Scientist: The target is a Lachnospiraceae gamma-glutamylcyclotransferase: MIHRREIIMKLYVAYGSNLDKEQMKYRCPSARPVQSGYLDNWQLIYRGSKTGAYASIRYKKGCRVPVGLWEITKHDERFLDRYEGYPIFYQKKNIFVHLGDGSRVKAMVYIMRSDASPGTPSKQYLRTILRGYADFGLDESYLIRSILQSQQETGKERE

The starting design is a 92-residue minibinder: MMSIPEIKKELKKLEKMVKEQKKLTKAQRARANRTLKSARESLAELEKKIAEGDKLADKELKTAIMLIFLKIQTIRDIAEGKIGAALGNYYN

Co-folded model of the target and the binder:
Amino acid sequence: MIHRREIIMKLYVAYGSNLDKEQMKYRCPSARPVQSGYLDNWQLIYRGSKTGAYASIRYKKGCRVPVGLWEITKHDERFLDRYEGYPIFYQKKNIFVHLGDGSRVKAMVYIMRSDASPGTPSKQYLRTILRGYADFGLDESYLIRSILQSQQETGKERE
Amino acid sequence: MMSIPEIKKELKKLEKMVKEQKKLTKAQRARANRTLKSARESLAELEKKIAEGDKLADKELKTAIMLIFLKIQTIRDIAEGKIGAALGNYYN
């Protein structure tokens, strides 16, 4: 019998496709969803390609990003690192997550490099994110605003 | 772009298809029903904004409808037994 104290779990924040609980079960078999929360003073953005951009976040006073919290093992984190292209494509930060009971916890998050170019998310990528929003009960108004912002930032307003 | 009456009709059709699909796993049925609920909530919020006279919502309206359409695609894939939509396979 394995003692529970020998399994070290880390808190991980998802704000993109890793909100999708079926996707996460495949990627990180030991991961457990915990609850939803918000990243206060962060803004959901899309970077890395003009079309098919992937989610990231940037500091922005007054904004917030709805998120899902996961408990992950070191083994799960190694799989996530590979998938996220860490440390080249995404980097790691520990940030505060604000919870519904008014408390906050520190959790690890992936953030794309600051020099990555803006772009818009693909529909198939958004479909995965939407499933995750439903899985965690997240407020989709933040998703709508992020998509509108991404269109504005790509310079696609007029030809 | 689907009109609101077309969305309502499609969601009603999909609810029936999900109910009648005998081969859904418990997890697939739960996801379909959760997505149906989410789509109906999104539609209600959209109708509320339109009733409030939010004319600056053209791009926002199009985006909101696009997200509802993506939910409809998810429900339809589950109702039709398509692999990936129900199992969370992200390589499809």
């Amino acid at each position: 019998m394995i003692h529970r104290r020998e399994i070290i779990m880390k808190l991980y924040v998802a704000y993109g496709s890793n909100l999708d609980k079926e996707q996460m079960k495949y990627r990180c078999p030991s991961a457990r969803p915990v609850q939803s929360g918000y990243l206060d003073n962060w803004q959901l953005i899309y970077r890395g390609s003009k079309t098919g951009a992937y989610a990231s976040i940037r500091y922005k006073k007054g904004c917030r990003v709805p998120v899902g919290l996961w408990e992950i093992t070191k083994h799960d984190e190694r799989f996530l690192d590979r998938y996220e292209g860490y440390p080249i494509f995404y980097q790691k930060k520990n940030i505060f997550v604000h919870l519904g009971d008014g408390s906050r916890v520190k959790a690890m998050v992936y953030i794309m490099r600051s020099d990555a170019s803006p772009g818009t998310p693909s529909k198939q990528y958004l479909r995965t994110i939407l499933r995750g929003y439903a899985d965690f009960g997240l407020d989709e108004s933040y998703l709508i605003r992020s998509i509108l912002q991404s269109q504005q930032e790509t310079g696609k307003e007029r030809e | 772009m689907m009109s609101i009456p077309e969305i309502k009709k499609e969601l009603k059709k999909l609810e029936k298809m999900v109910k009648e699909q005998k081969k859904l796993t418990k997890a697939q049925r739960a996801r379909a029903n959760r997505t149906l609920k989410s789509a109906r909530e999104s539609l209600a919020e959209l109708e509320k904004k339109i009733a409030e006279g939010d004319k600056l919502a053209d791009k926002e309206l199009k985006t909101a409808i696009m997200l509802i359409f993506l939910k409809i695609q998810t429900i339809r894939d589950i109702a039709e037994g398509k692999i990936g939509a129900a199992l969370g396979n992200y390589y499809n």

How does it sit?

Colleague: All structures and outcomes here are computed, not measured. The binder's third helix lays Thr63, Met66, Leu67 and Leu70 against a hydrophobic patch formed by target Leu126, Leu130, Leu143, Ile144 and Ile147. Binder Lys71 pairs with target Glu140, and binder Asp77 with target Arg127. From the binder's second helix, Arg31 reaches target Asp20, Glu22 and Asp135.

Scientist: Taking that as the template, does the binder change Leu70Met improve it?

Colleague: No, it's a predicted step backward. Methionine keeps leucine's contacts with target Leu126, Arg127 and Leu130 and adds Lys123, but binder Met66 loses target Leu126, and binder Leu67 loses target Ile147. The longer chain may unsettle its neighbours.

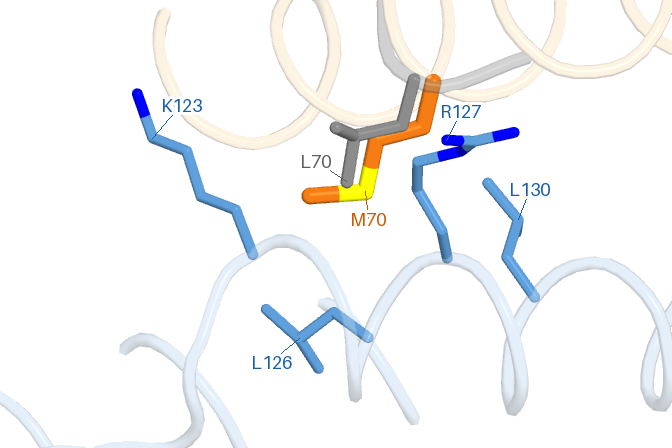
Leu70Met beside target Lys123, Leu126, Arg127 and Leu130, with the old side chain gray, the new one orange and target residues blue. The close-ups each come from a single predicted structure, whose polar contacts are dashed; a bond that most other predictions lack is treated as absent in the text.

Scientist: Would Thr74Asp leave binding unaffected?

Colleague: No, predicted binding rises. Threonine hydrogen-bonds to target Arg127 and rests against Arg131, whereas aspartate forms salt bridges with both. A negative charge between those arginines plausibly outweighs a lost hydrogen bond from binder Ser38 to target Glu140. This candidate becomes the template.

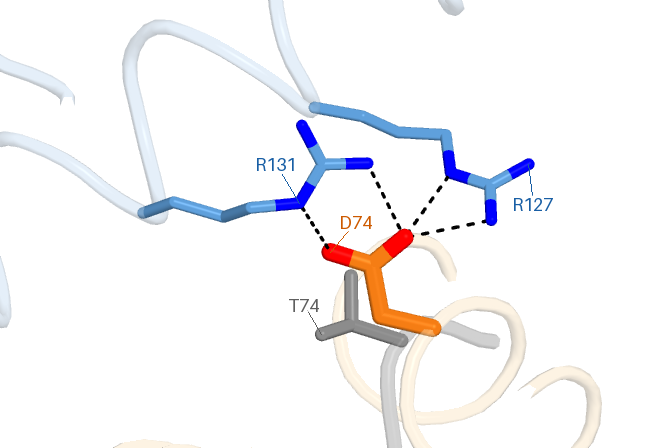
Thr74Asp with target Arg127 and Arg131.

Scientist: Leu70Phe with Gln73Met: good idea or bad?

Colleague: Bad; predicted binding drops. Phenylalanine meets the same target residues as leucine, and methionine engages target Arg127, which glutamine only grazed. However, binder Leu67 loses target Leu143 and Ile147. The ring may crowd the helix, though either change could be responsible.

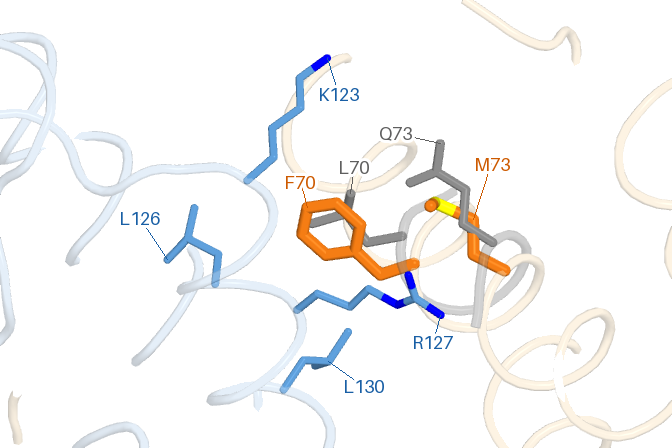
Leu70Phe and Gln73Met with target Lys123, Leu126, Arg127 and Leu130.

Scientist: How would binding shift with Leu70Tyr and Gln73Leu?

Colleague: It is expected to weaken. Tyrosine retains position 70's partners and Leu73 settles against target Arg127, while binder Met66 slips off target Leu126. Again an aromatic ring reaches nothing new, but the contacts don't clearly explain the decline.

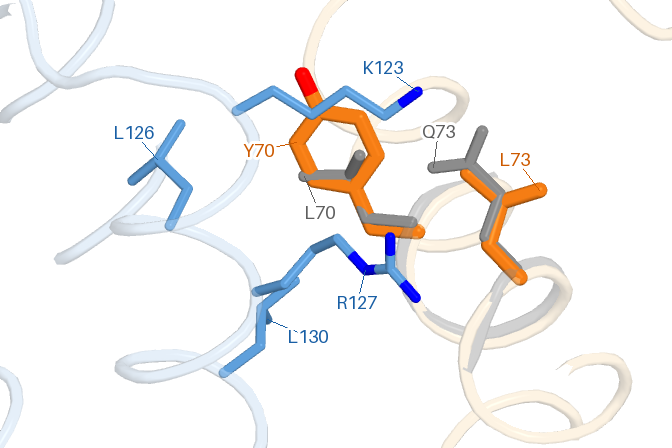
Leu70Tyr and Gln73Leu with target Lys123, Leu126, Arg127 and Leu130.

Scientist: Would I regret ordering Arg34Lys with Leu67Ala?

Colleague: Probably; predicted binding gets far worse. Lysine forms a salt bridge with target Asp135, which arginine only brushes in this template. But alanine keeps just target Leu130, giving up leucine's reach to Leu143, Ile144 and Ile147. That hollow in the hydrophobic patch is the likelier cause, although the changes come together.

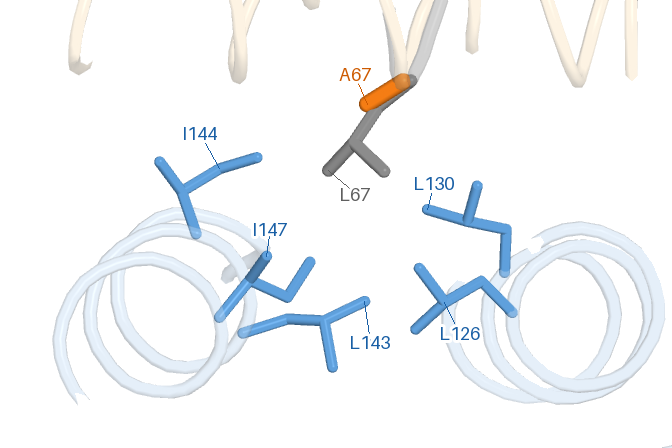
Leu67Ala with target Leu126, Leu130, Leu143, Ile144 and Ile147.

Scientist: Is Asn92Asp an improvement over the template?

Colleague: No, it's predicted to be on par. The binder's last residue lies against the target loop around Tyr15. Aspartate trades asparagine's hydrogen bonds to target Tyr15's side chain and Tyr110's backbone for bonds to Tyr12 and the backbone from Tyr15 to Asn18. Burying a charge may cost what those bonds return.

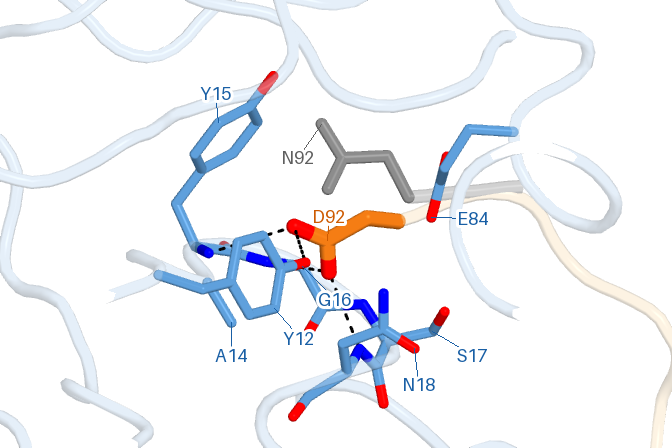
Asn92Asp with target Tyr12, Ala14 through Asn18, and Glu84.

Scientist: Would Asp74Gln leave binding as it is?

Colleague: No, predicted binding falls sharply. Neutral glutamine merely leans on target Arg131, and the salt bridges to Arg127 and Arg131 disappear. Polarity alone seems a poor substitute for charge here.

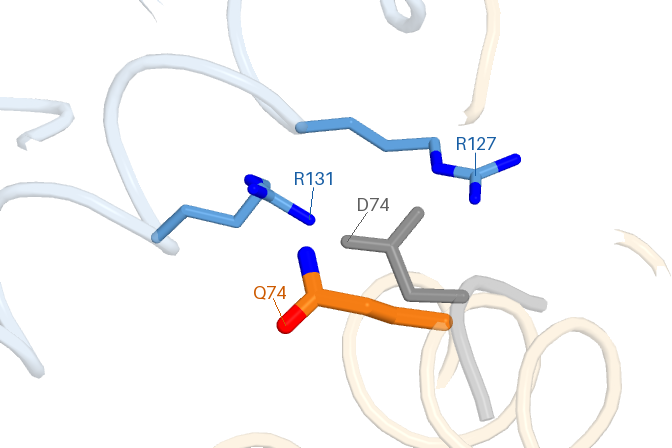
Asp74Gln with target Arg127 and Arg131.

Scientist: Good or bad idea: Gly88Glu with Tyr91Leu?

Colleague: Neither; predicted binding holds steady. In the binder's tail, position 88 hardly reaches target Gln23 and Arg27 either way. Leucine keeps tyrosine's backbone hydrogen bond to target Ser17 and its packing with target Tyr54 and Tyr90, but loses Tyr83, Glu84 and Phe89. The ring's extra reach appears dispensable in this pairing.

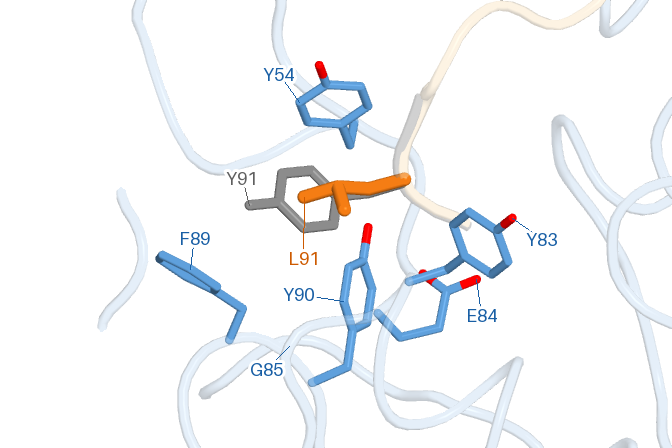
Tyr91Leu with target Tyr54, Tyr83, Glu84, Gly85, Phe89 and Tyr90.

Scientist: What happens to binding with Leu67Trp?

Colleague: It is predicted to weaken greatly. Tryptophan retains leucine's hydrophobic partners and adds a hydrogen bond to target Glu140. Around it, though, binder Ser42, Glu60 and Thr63 lose target Glu140, Leu148 and Ile144, respectively. The large ring probably props the surfaces apart.

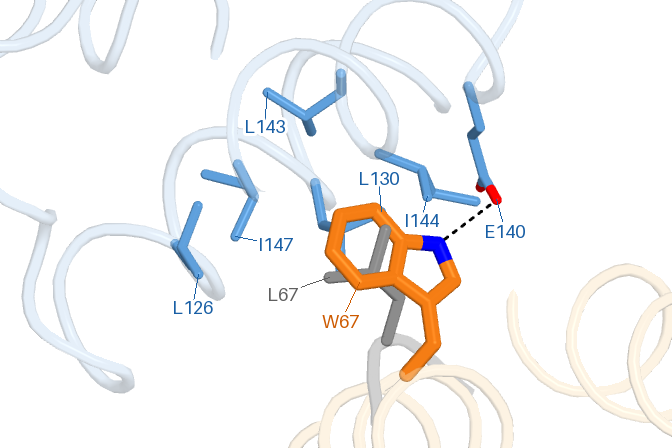
Leu67Trp with target Leu126, Leu130, Glu140, Leu143, Ile144 and Ile147.

Scientist: Is Asp74Glu something I'd regret?

Colleague: Not really; predicted binding is about unchanged. Glutamate preserves the salt bridges to target Arg127 and Arg131 and also packs against both. Since similarly sized glutamine fares so poorly, charge seems to matter more than length. The template keeps aspartate.

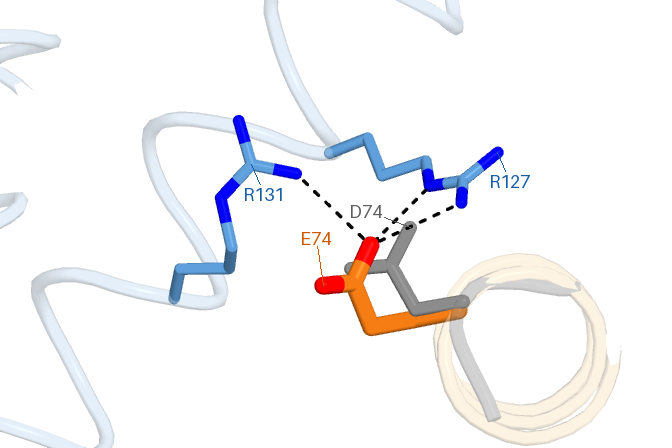
Asp74Glu with target Arg127 and Arg131.

Scientist: Does Lys71Gly beat the template?

Colleague: No, it's a large predicted step backward. Lysine lays its hydrocarbon stem on target Leu130 and pairs its charged tip with Glu140. Glycine can do neither, and binder Leu67 and Leu70 also lose target Leu130. It may destabilize the helix too.

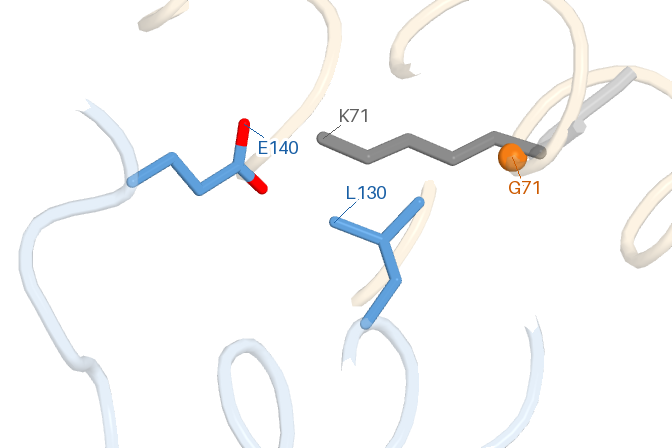
Lys71Gly with target Leu130 and Glu140.

Scientist: Is binding indifferent to Glu60Ile?

Colleague: Yes, essentially, in the predictions. Glutamate rests on target Leu148, while isoleucine only skims Ile144 and Leu148. This position at the patch's edge seems to contribute little.

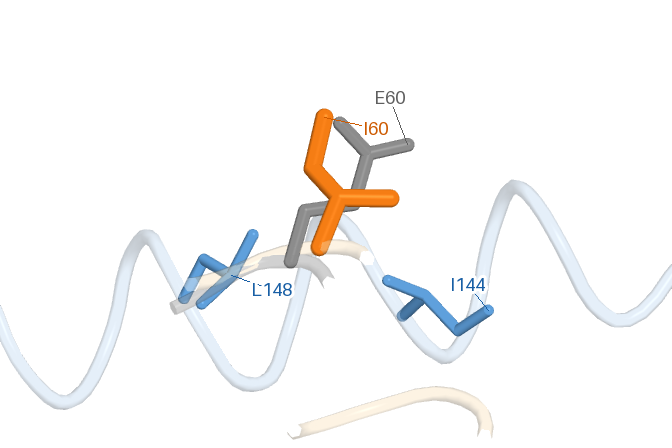
Glu60Ile with target Ile144 and Leu148.

Scientist: Glu60Leu plus Thr63Ile: good move or bad?

Colleague: Neither; computed binding stays level. Leu60 extends from target Leu148 to Ile144 and Arg145, and Ile63 adds target Leu148 to threonine's Ile144 and Ile147. The contacts don't explain why this broader packing brings no gain.

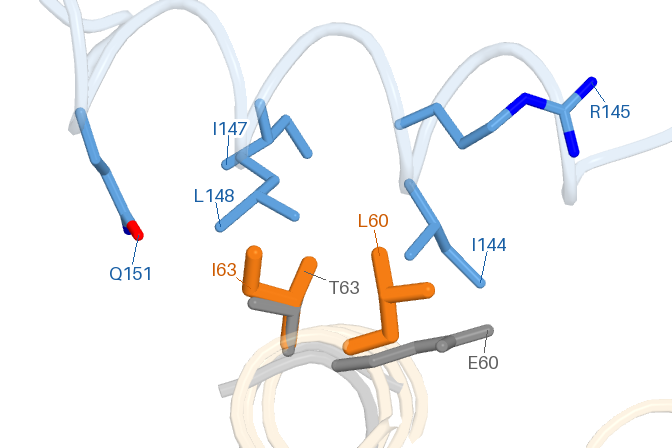
Glu60Leu and Thr63Ile with target Ile144, Arg145, Ile147, Leu148 and Gln151.

Scientist: How would binding respond to Thr63Asp?

Colleague: It is expected to weaken a great deal. Aspartate abandons threonine's packing on target Ile144 and Ile147 for a hydrogen bond to Gln151, and binder Leu67 loses target Leu143. A charge probably suits this greasy surface badly, whereas threonine and isoleucine both offer it carbon.

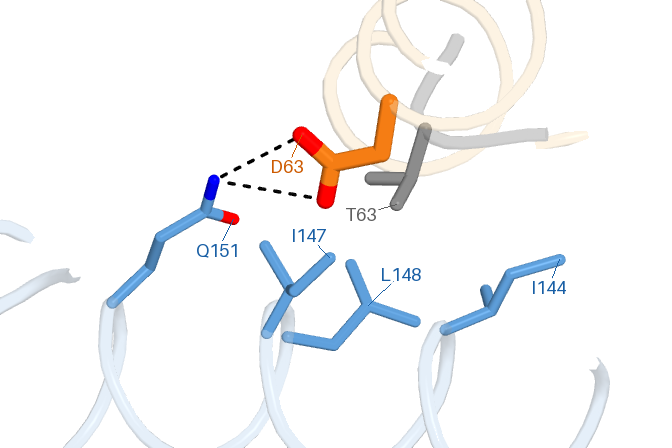
Thr63Asp with target Ile144, Ile147, Leu148 and Gln151.

Scientist: Would I regret Leu70Ile with Asn92Glu?

Colleague: No, predicted binding improves, and this candidate becomes the template. Isoleucine keeps leucine's contacts with target Lys123, Leu126, Arg127 and Leu130. Glutamate gains hydrogen bonds to target Tyr12 and the backbone of Tyr15 and Gly16, despite lying near the like-charged Glu84. Aspartate made similar bonds without benefit, so these alone don't explain the gain, and neither change can take sole credit. Binder Met66 loses target Leu126 here too, so that loss need not be harmful.

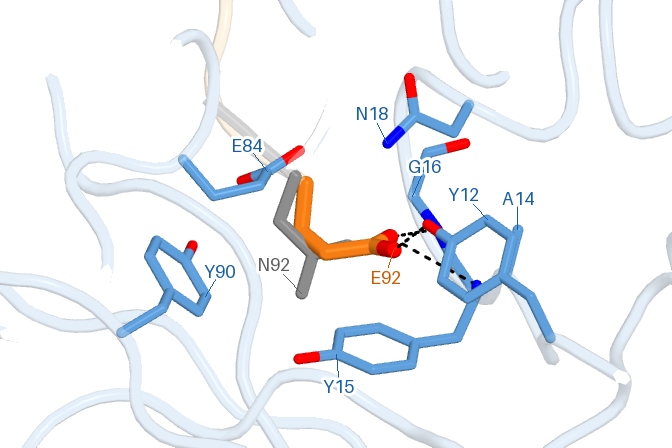
Asn92Glu with target Tyr12, Ala14, Tyr15, Gly16, Asn18, Glu84 and Tyr90.

Scientist: Is Arg31Glu with Glu60Met an improvement?

Colleague: No, it's a predicted setback. Glutamate gains a salt bridge to target Arg131, but forfeits arginine's bridges to Asp20, Glu22 and Asp135 and faces repulsion from the latter two. Met60 simply keeps the contact with target Leu148. Given position 60's tolerance so far, the charge reversal is the likelier cause.

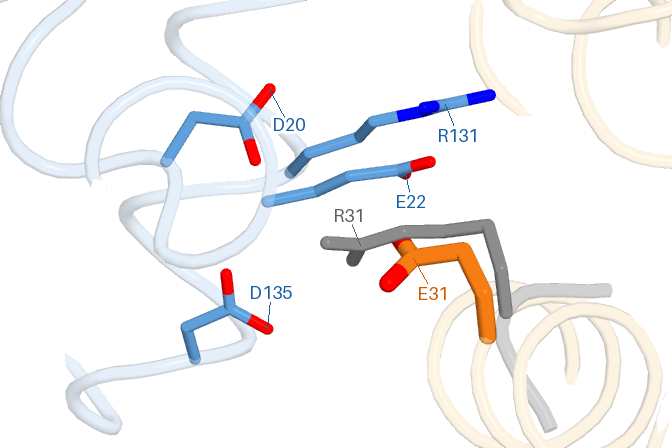
Arg31Glu with target Asp20, Glu22, Arg131 and Asp135.

Scientist: Would Ala27Ile with Met66Ile leave binding unaffected?

Colleague: Yes, predicted binding is about the same. Position 27 scarcely meets target Glu22 with either side chain. Ile66 gives up methionine's packing on target Lys123 and Ile147, which suggests those contacts are secondary. The template stands.

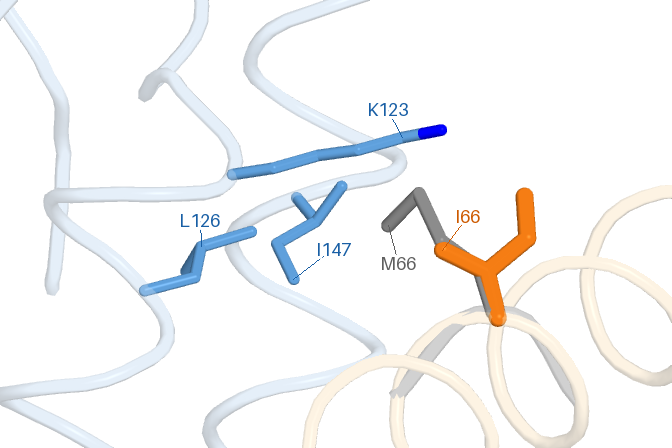
Met66Ile with target Lys123, Leu126 and Ile147.

Scientist: Which design comes out best overall?

Colleague: The one carrying Thr74Asp, Leu70Ile and Asn92Glu, which is predicted to bind better than the starting design and has a confidently modelled interface.

Its sequence is: MMSIPEIKKELKKLEKMVKEQKKLTKAQRARANRTLKSARESLAELEKKIAEGDKLADKELKTAIMLIFIKIQDIRDIAEGKIGAALGNYYE

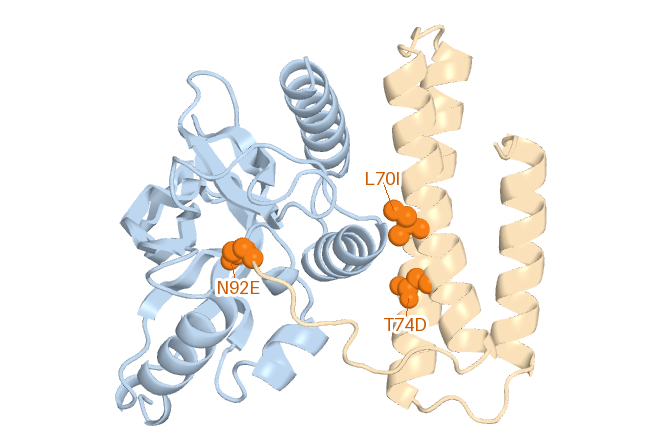
The final complex, with the target pale blue, the binder pale orange and side chains differing from the start as orange spheres.

Scientist: So what does this target want from a binder?

Colleague: The predictions favor a snug hydrophobic centre bordered by complementary charges. On the binder's third helix, that means leucine at 67, isoleucine or leucine at 70, and threonine or isoleucine at 63. Position 74 needs aspartate or glutamate facing target Arg127 and Arg131. Lysine suits 71, spanning target Leu130 and Glu140, and arginine suits 31, facing the target's acidic cluster.

The binder's tail also engages the target, with glutamate at 92 in the best design, though its separate contribution is unknown. Binder positions 27, 60, 66, 88 and 91 appear tolerant of the changes tried.

The predictions disfavor tryptophan at 67, methionine at 70, aspartate at 63, glycine at 71 and a neutral residue at 74. From paired changes, and so less certainly, they also argue against alanine at 67, aromatic rings at 70 and a negative charge at 31.